Side-chain replacements in a minibinder against a Desulfovibrionaceae Hpt domain-containing protein

A phenylalanine, set among nonpolar side chains and bordered by charged and polar ones, marked the largely helical site on the target, an Hpt domain-containing protein from Desulfovibrionaceae. All structures and binding effects were computed, with a model scoring each interface, and none was measured.

Target sequence: MTLLEAMRDAGVDVAETLRRFSGNEALLERFMRAFPQDETFSALSAAVDGARYDEAGRLAHTLKGIAGNLGFQRLQERCADLVSAARETRPADVTAIFDDVAAEHRLLLALLEQAD

Starting 75-residue minibinder: SEEEEVSPEDREEARRIIRKRRPIFALLLLEFATAVEAGDEEDARDAREVIRERLGGRPISPEDLQELFEEIARE

Predicted structure:
């Protein structure tokens, strides 16, 4: 199963996402394969662990943009929720929402690992 | 081109770091380029700031970021 087929089966709107890449499947796949090496998630995790919620909000905003560009809508939506919680100074919600962000991140890494 | 805030030494070092560590910067460059194309100045500024932090605070121009993104997209 190709990466884009696996992503489609997992609920990614690959057709919509491909339009952003001018239909270039190889280019989209190359950027998706960079996702495990991007450090934004780990930086976000560290900021939440350190109770640095202003920084967490900014990092979640960046991760939201990355997720949106790759078609990772569920991750994008959880990141948007985290941004709102951070901006509204709701630290318990930041922590709880981060657990959801981490779960989505783990699922995406598993898809990238199984696809070849 | 008038990038008065970025010394030639900082420019070349930033470009070298990004090229050496491309997997770490690829999605940030995509985020920056996408925001610029959409005319989203706030998102472009935010993406550039994250990149700058990953460069140890070293400044980098928007023009250099666009060039580096295009290098990745060409491959």
């Amino acid at each position: 199963m190709t990466l884009l087929e696996a992503m489609r089966d997992a609920g990614v709107d690959v057709a919509e996402t491909l339009r952003r890449f001018s239909g270039n499947e190889a280019l989209l796949e190359r950027f998706m394969r960079a996702f495990p090496q991007d450090e934004t998630f780990s930086a976000l995790s560290a900021a939440v662990d350190g109770a640095r919620y202003d920084e967490a909000g900014r990092l979640a905003h960046t991760l939201k943009g990355i997720a949106g560009n790759l078609g990772f809508q569920r991750l994008q939506e959880r990141c948007a929720d985290l941004v709102s919680a951070a901006r509204e100074t709701r630290p318990a919600d930041v922590t709880a929402i981060f657990d959801d962000v981490a779960a989505e991140h783990r699922l995406l890494l598993a898809l990238l690992e199984q696809a070849d | 081109s008038e990038e008065e805030e970025v010394s030639p030494e900082d420019r070349e070092e930033a470009r070298r770091i990004i090229r050496k560590r491309r997997p770490i910067f690829a999605l940030l460059l995509l985020e920056f380029a996408t925001a610029v194309e959409a005319g989203d100045e706030e998102d472009a500024r935010d993406a550039r700031e994250v990149i700058r932090e990953r460069l140890g605070g070293r400044p980098i121009s928007p023009e250099d970021l666009q060039e580096l993104f295009e290098e990745i997209a060409r491959e």

That phenylalanine, target Phe31, met Ala26, Leu27 and Leu30 of binder helix 2 and Phe69 and Ile72 of helix 4. Binder helix 3 reached target Glu39, Thr40, His61 and Thr62. Each round modified the incumbent, the best design so far, and was compared with it. Residues below are the binder's unless assigned to the target.

1. With tryptophan in place of Leu27, leucine in place of Phe69 and tyrosine in place of Ala73, predicted affinity fell sharply. Leu27 had nestled among target Phe31, Ala34, Phe35, Asp38, Ile66 and Leu70. The variant could not be placed reliably; an indole may have been too large for this pocket, but its effect was not isolated.

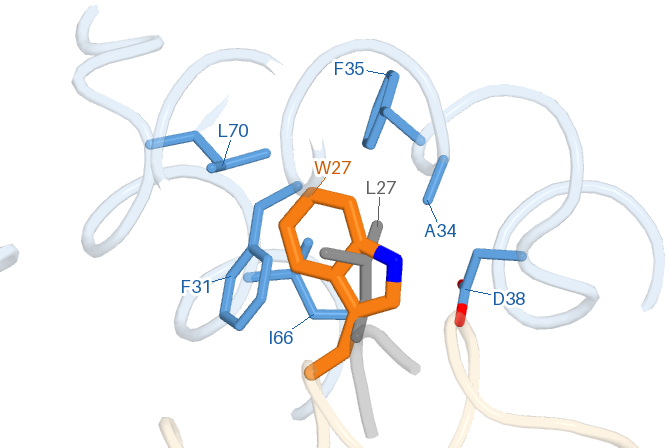
Tryptophan (orange) in place of Leu27 (gray), with target residues including Phe31, Phe35 and Ile66 in blue. Each close-up shows one of several predicted models, with close polar atoms joined by dashes; a bond that most other predictions lack is treated as absent in the text.

2. Tryptophan in place of Ile72 was predicted to impair binding. Both residues lay against target Phe31 and shared a backbone hydrogen bond with target Arg30. The larger ring found no new partner, and the contacts did not explain the decline.

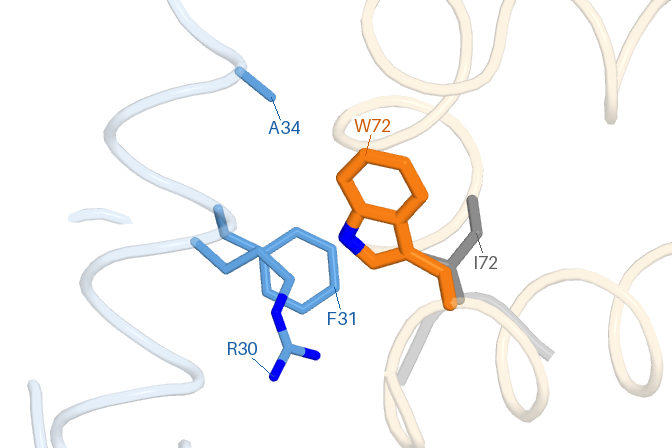
Tryptophan in place of Ile72, beside target Arg30, Phe31 and Ala34.

3. Asparagine in place of Leu28, glutamine in place of Glu31 and tryptophan in place of Glu53 gave a far inferior design by the score. Gln31 still touched target Gly65 but lost the hydrogen bond to target Asn69, for which a carboxylate may be the better acceptor. Position 28 only grazed the target and position 53 made no lasting contact, before or after. A new salt bridge between Arg54 and target Asp38 did not compensate.

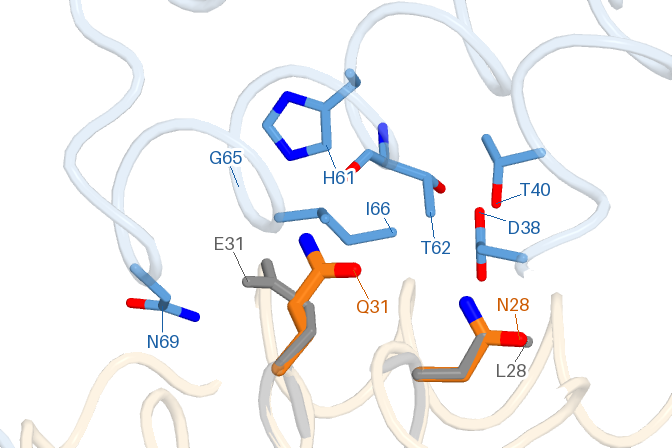
Glutamine in place of Glu31 and asparagine in place of Leu28, near target Thr62, Gly65, Ile66 and Asn69.

4. Lysine in place of Ala26, methionine in place of Leu27 and phenylalanine in place of Arg54 were expected to hurt greatly. No dependable complex emerged. Possible causes included a charge beside target Phe31, a poorer fit in the nonpolar pocket and removal of the arginine that had hydrogen-bonded to target Thr40.

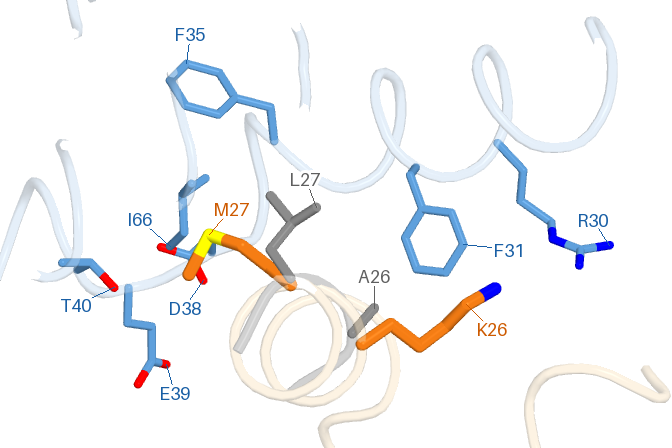
Methionine in place of Leu27 and lysine in place of Ala26, overlaid on the earlier pose near target Phe31, Phe35 and Ile66.

5. With valine in place of Ala73, predicted affinity rose. At this end of helix 4, a backbone hydrogen bond to target Arg30 gave way to packing against the target's own Leu27. The added methyl groups probably reached nonpolar surface that alanine could not. The variant succeeded the starting design as incumbent.

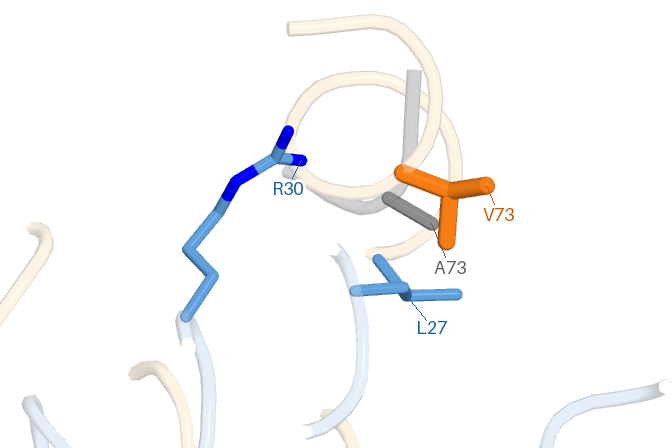
Valine in place of Ala73, beside target Leu27 and Arg30.

6. Asparagine in place of Leu28, valine in place of Asp43 and phenylalanine in place of Ile72 were predicted to impair binding. Valine, lacking a polar side chain, gave up the hydrogen bond to target His61, and Arg54 no longer rested on target Glu39. These losses may have outweighed the added packing of Phe72 against target Arg30; position 28 stayed marginal.

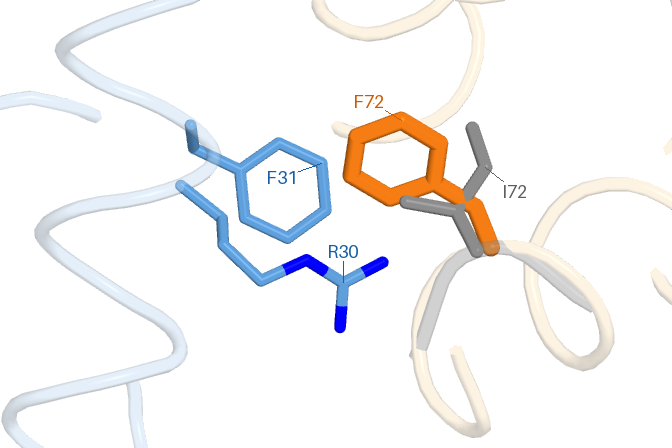
Phenylalanine in place of Ile72, beside target Arg30 and Phe31.

7. Tyrosine in place of Thr34 left predicted affinity essentially unchanged. This helix 2 position exchanged contact with target Asn69 for packing against target Arg20 and a hydrogen bond to its backbone. The trade was apparently even, and Thr34 was kept.

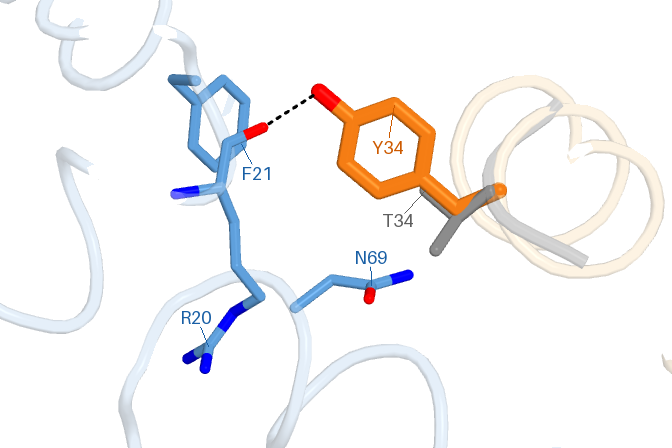
Tyrosine in place of Thr34, near target Arg20, Phe21 and Asn69.

8. Tryptophan in place of Leu27, with leucine in place of both Glu31 and Thr34, was far inferior by the score. As in round 1, a design carrying Trp27 had no trustworthy placement. Crowding of the pocket was again plausible, as was the cost of removing polar side chains near target Gly65 and Asn69.

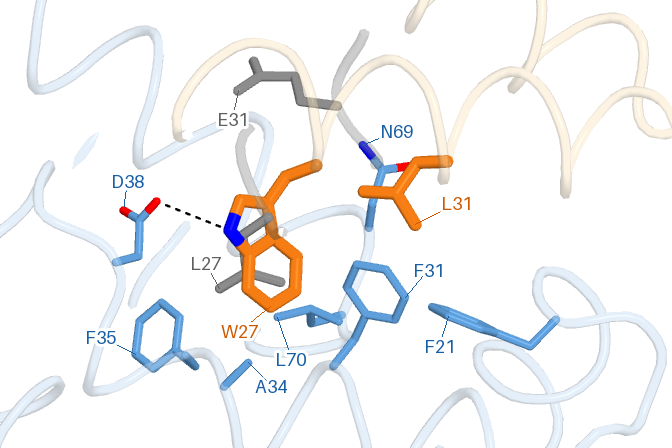
Tryptophan in place of Leu27 and leucine in place of Glu31, near target Phe31, Phe35, Asn69 and Leu70.

9. With tryptophan in place of Arg54, glutamate in place of Ile72 and aspartate in place of Glu75, predicted affinity fell steeply. Trp54 stayed against target Glu39 but lost the hydrogen bond to target Thr40, while Asp75 kept the backbone bond to target Arg30. Glu72 gained a salt bridge to that arginine, yet brought a carboxylate beside target Phe31, probably at a cost in desolvation. New helix 3 links to target Arg58 and His61 did not rescue the design.

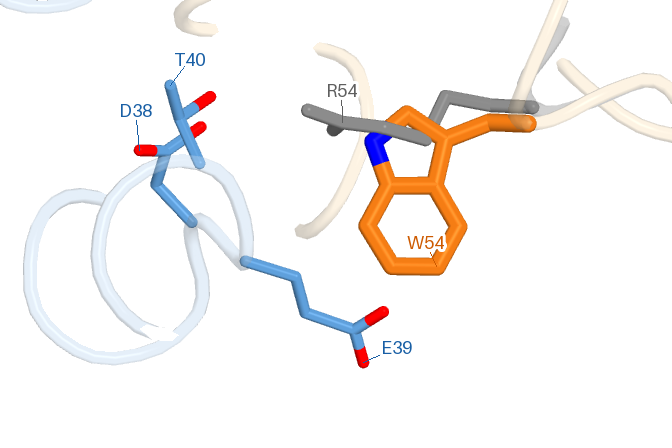
Tryptophan in place of Arg54, beside target Asp38, Glu39 and Thr40.

10. Threonine in place of Pro23, phenylalanine in place of Leu30 and isoleucine in place of Val73 were expected to hurt. Thr23 touched target Ala34 as well as Gln37, and Phe30 kept the leucine's partners. Ile73, however, only brushed target Leu27, where valine had packed, which may have contributed.

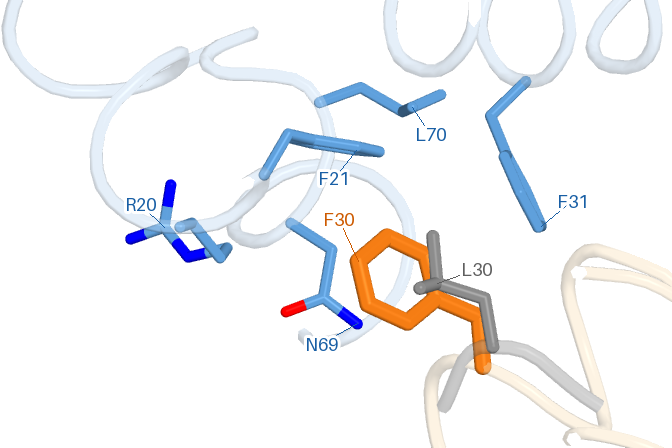
Phenylalanine in place of Leu30, near target Phe21, Phe31 and Asn69.

11. Aspartate in place of Glu75 was neutral by the score and was not retained. The terminal residue held target Arg30 through a backbone hydrogen bond in both designs, so side-chain length presumably mattered little. This pointed to the other replacements as the likelier cause of the decline in round 9.

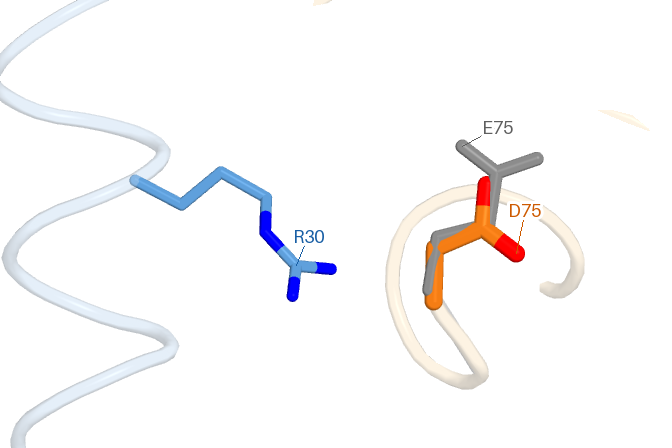
Aspartate in place of Glu75, beside target Arg30.

12. Leucine in place of Ile24, glycine in place of Arg54 and lysine in place of Glu75 were predicted to impair binding. Leu24 still met target Glu39, and Lys75 kept the backbone bond to target Arg30, despite their like charges. Glycine abandoned the contacts with target Glu39 and Thr40 and may have loosened helix 3, although that helix gained contacts with target Arg58 and His61.

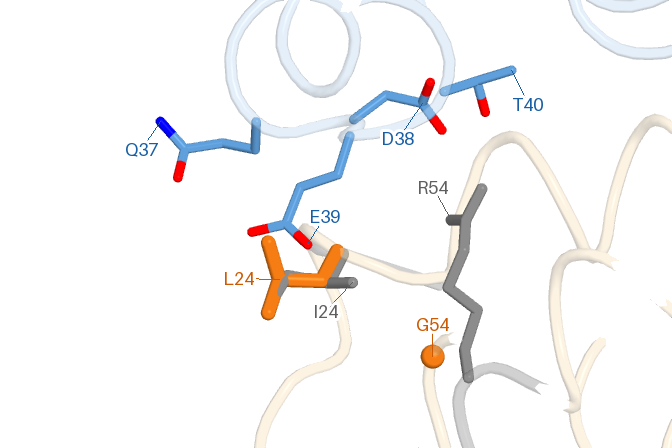
Leucine in place of Ile24 and glycine in place of Arg54, near target Gln37, Asp38, Glu39 and Thr40.

13. Arginine in place of Leu30 was expected to hurt severely. Like leucine, it lay against target Phe21, Phe31 and Asn69, and it added a hydrogen bond to the backbone of target Arg20. Further polar contacts appeared elsewhere, but confining a charge in this largely nonpolar recess probably cost more than they returned.

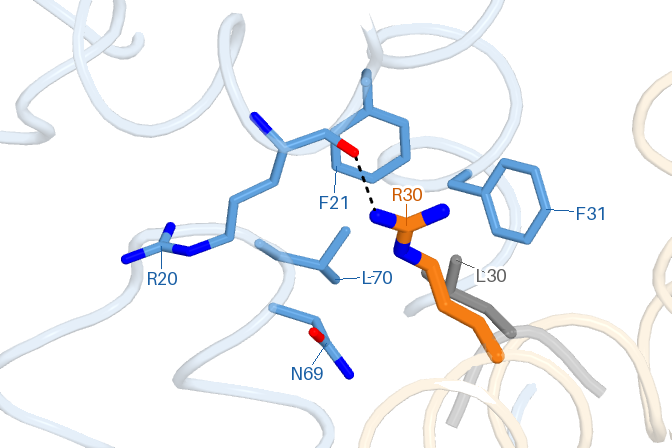
Arginine in place of Leu30, near target Arg20, Phe21, Phe31 and Asn69.

14. With proline in place of Leu27, serine in place of Phe69 and leucine in place of Ile72, predicted affinity fell a long way. The binding arrangement became uncertain. All the replaced residues had touched target Phe31; proline probably distorted helix 2, and serine offered little of phenylalanine's nonpolar surface.

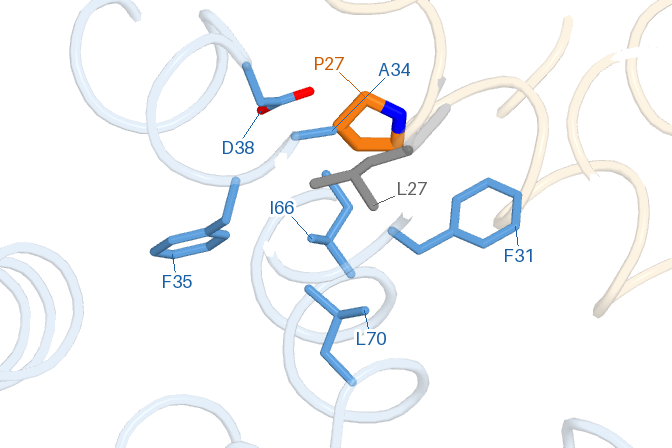
Proline in place of Leu27, overlaid on the earlier pose near target Phe31, Phe35, Ile66 and Leu70.

15. Lysine in place of Leu28, phenylalanine in place of Ile72 and aspartate in place of Glu75 made an inferior design by the score. Lys28 pressed more closely on target Thr62 and Ile66, and Phe72 leaned on target Arg30, which Asp75 now scarcely reached. As in round 6, the hydrogen bond from position 43 to target His61 and the packing of Arg54 against target Glu39 disappeared, perhaps outweighing the gains.

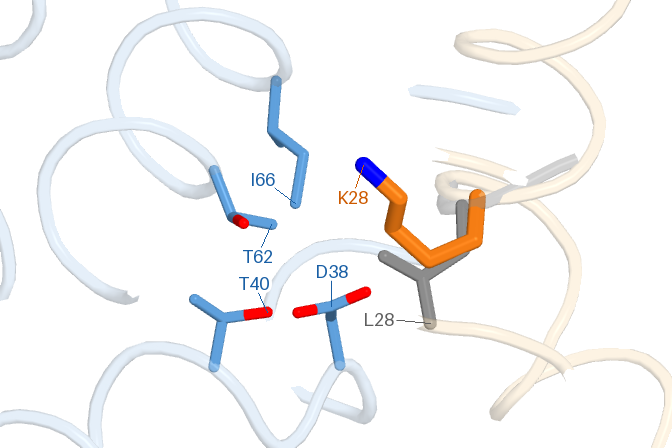
Lysine in place of Leu28, near target Asp38, Thr40, Thr62 and Ile66.

16. Alanine in place of Pro23, serine in place of Asp43 and glutamine in place of Glu75 were predicted to improve binding. Each kept its earlier contact, with target Gln37, His61 and Arg30 respectively. Glu42 and Asp46 newly engaged target His61, and Asp46 also met target Arg58, although Arg54 lost its hydrogen bond to target Thr40. A small, neutral serine may have let helix 3 settle better, but no replacement could be credited alone. All three passed into the new incumbent.

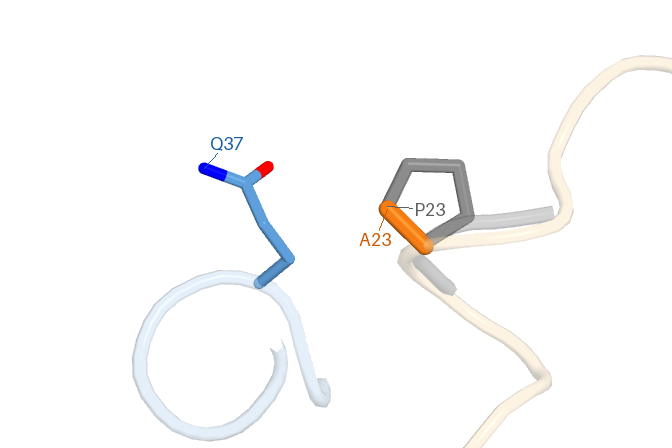
Alanine in place of Pro23, beside target Gln37.

17. Phenylalanine in place of Leu30, now tested alone, left predicted affinity about level. The ring shared leucine's contacts with target Phe21, Phe31 and Asn69, while the hydrogen bond to that asparagine passed from Glu31 to Thr34. The recess seemed to accept either hydrophobic residue, and Leu30 was kept.

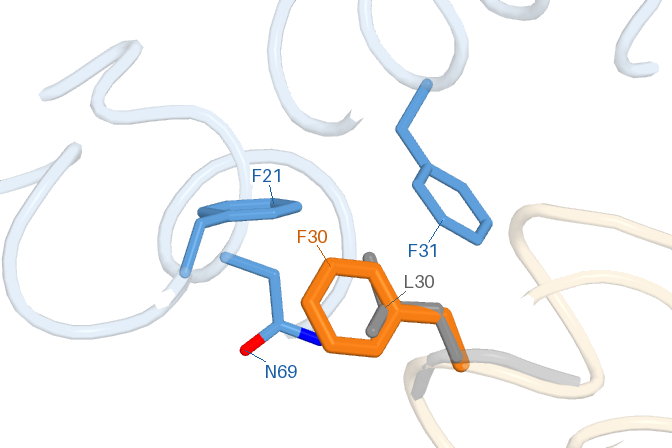
Phenylalanine in place of Leu30, beside target Phe21, Phe31 and Asn69.

18. Glutamine in place of Arg54, phenylalanine in place of Ile72 and glutamate in place of Gln75 were expected to hurt. Neutral Gln54 lost the salt bridge that the incumbent's arginine made with target Glu39, and Asp46, Glu49 and Glu53 lost their contacts with target Arg58. This weakening along helix 3 probably outweighed the gains, which included Phe72 packing and a Glu75 salt bridge at target Arg30.

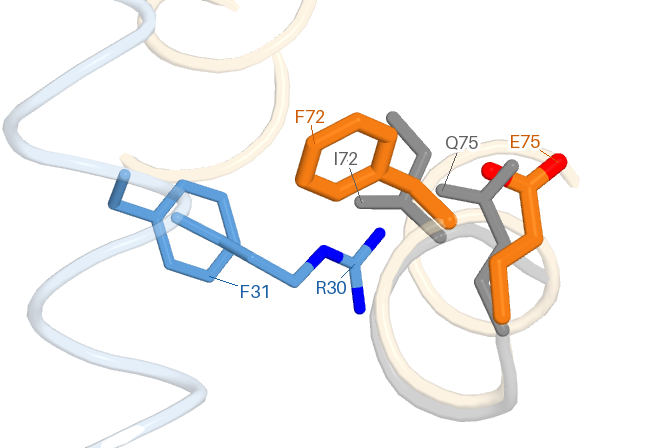
Phenylalanine in place of Ile72 and glutamate in place of Gln75, beside target Arg30 and Phe31.

The best design was that of round 16, carrying Ala23, Ser43, Val73 and Gln75. It was far superior to the start by the score, and its interface was predicted with confidence.

Final sequence: SEEEEVSPEDREEARRIIRKRRAIFALLLLEFATAVEAGDEESARDAREVIRERLGGRPISPEDLQELFEEIVRQ

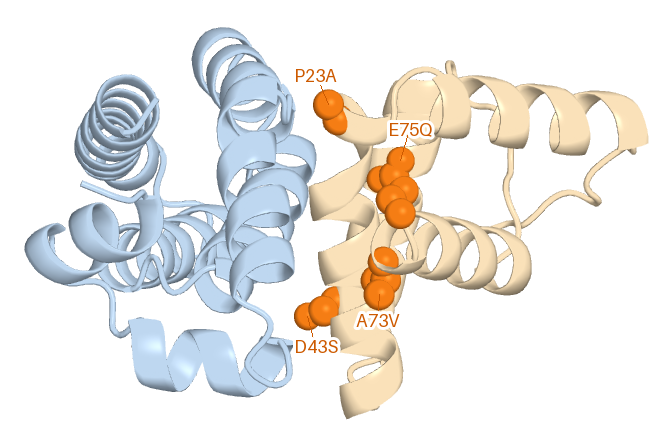
The final complex, with the target pale blue, the binder pale orange and side chains that differ from the start as orange spheres.

Overall, the predictions favored a nonpolar core around target Phe31, formed by Ala26, Leu27, Phe69, Ile72 and either leucine or phenylalanine at position 30. Valine was preferred to alanine at position 73, although in the final model it showed a backbone bond to target Arg30 instead of its earlier packing. At the polar rim, the favored design had Glu31 at target Asn69, Ser43 and Asp46 at target His61, acidic side chains toward target Arg58 and Arg87, and Arg54 at target Glu39. Positions 34 and 75 tolerated some variation. Single replacements argued against arginine at position 30 and tryptophan at position 72. Every design that gave up Leu27 or Arg54 was also predicted to bind less well, though always with other replacements present.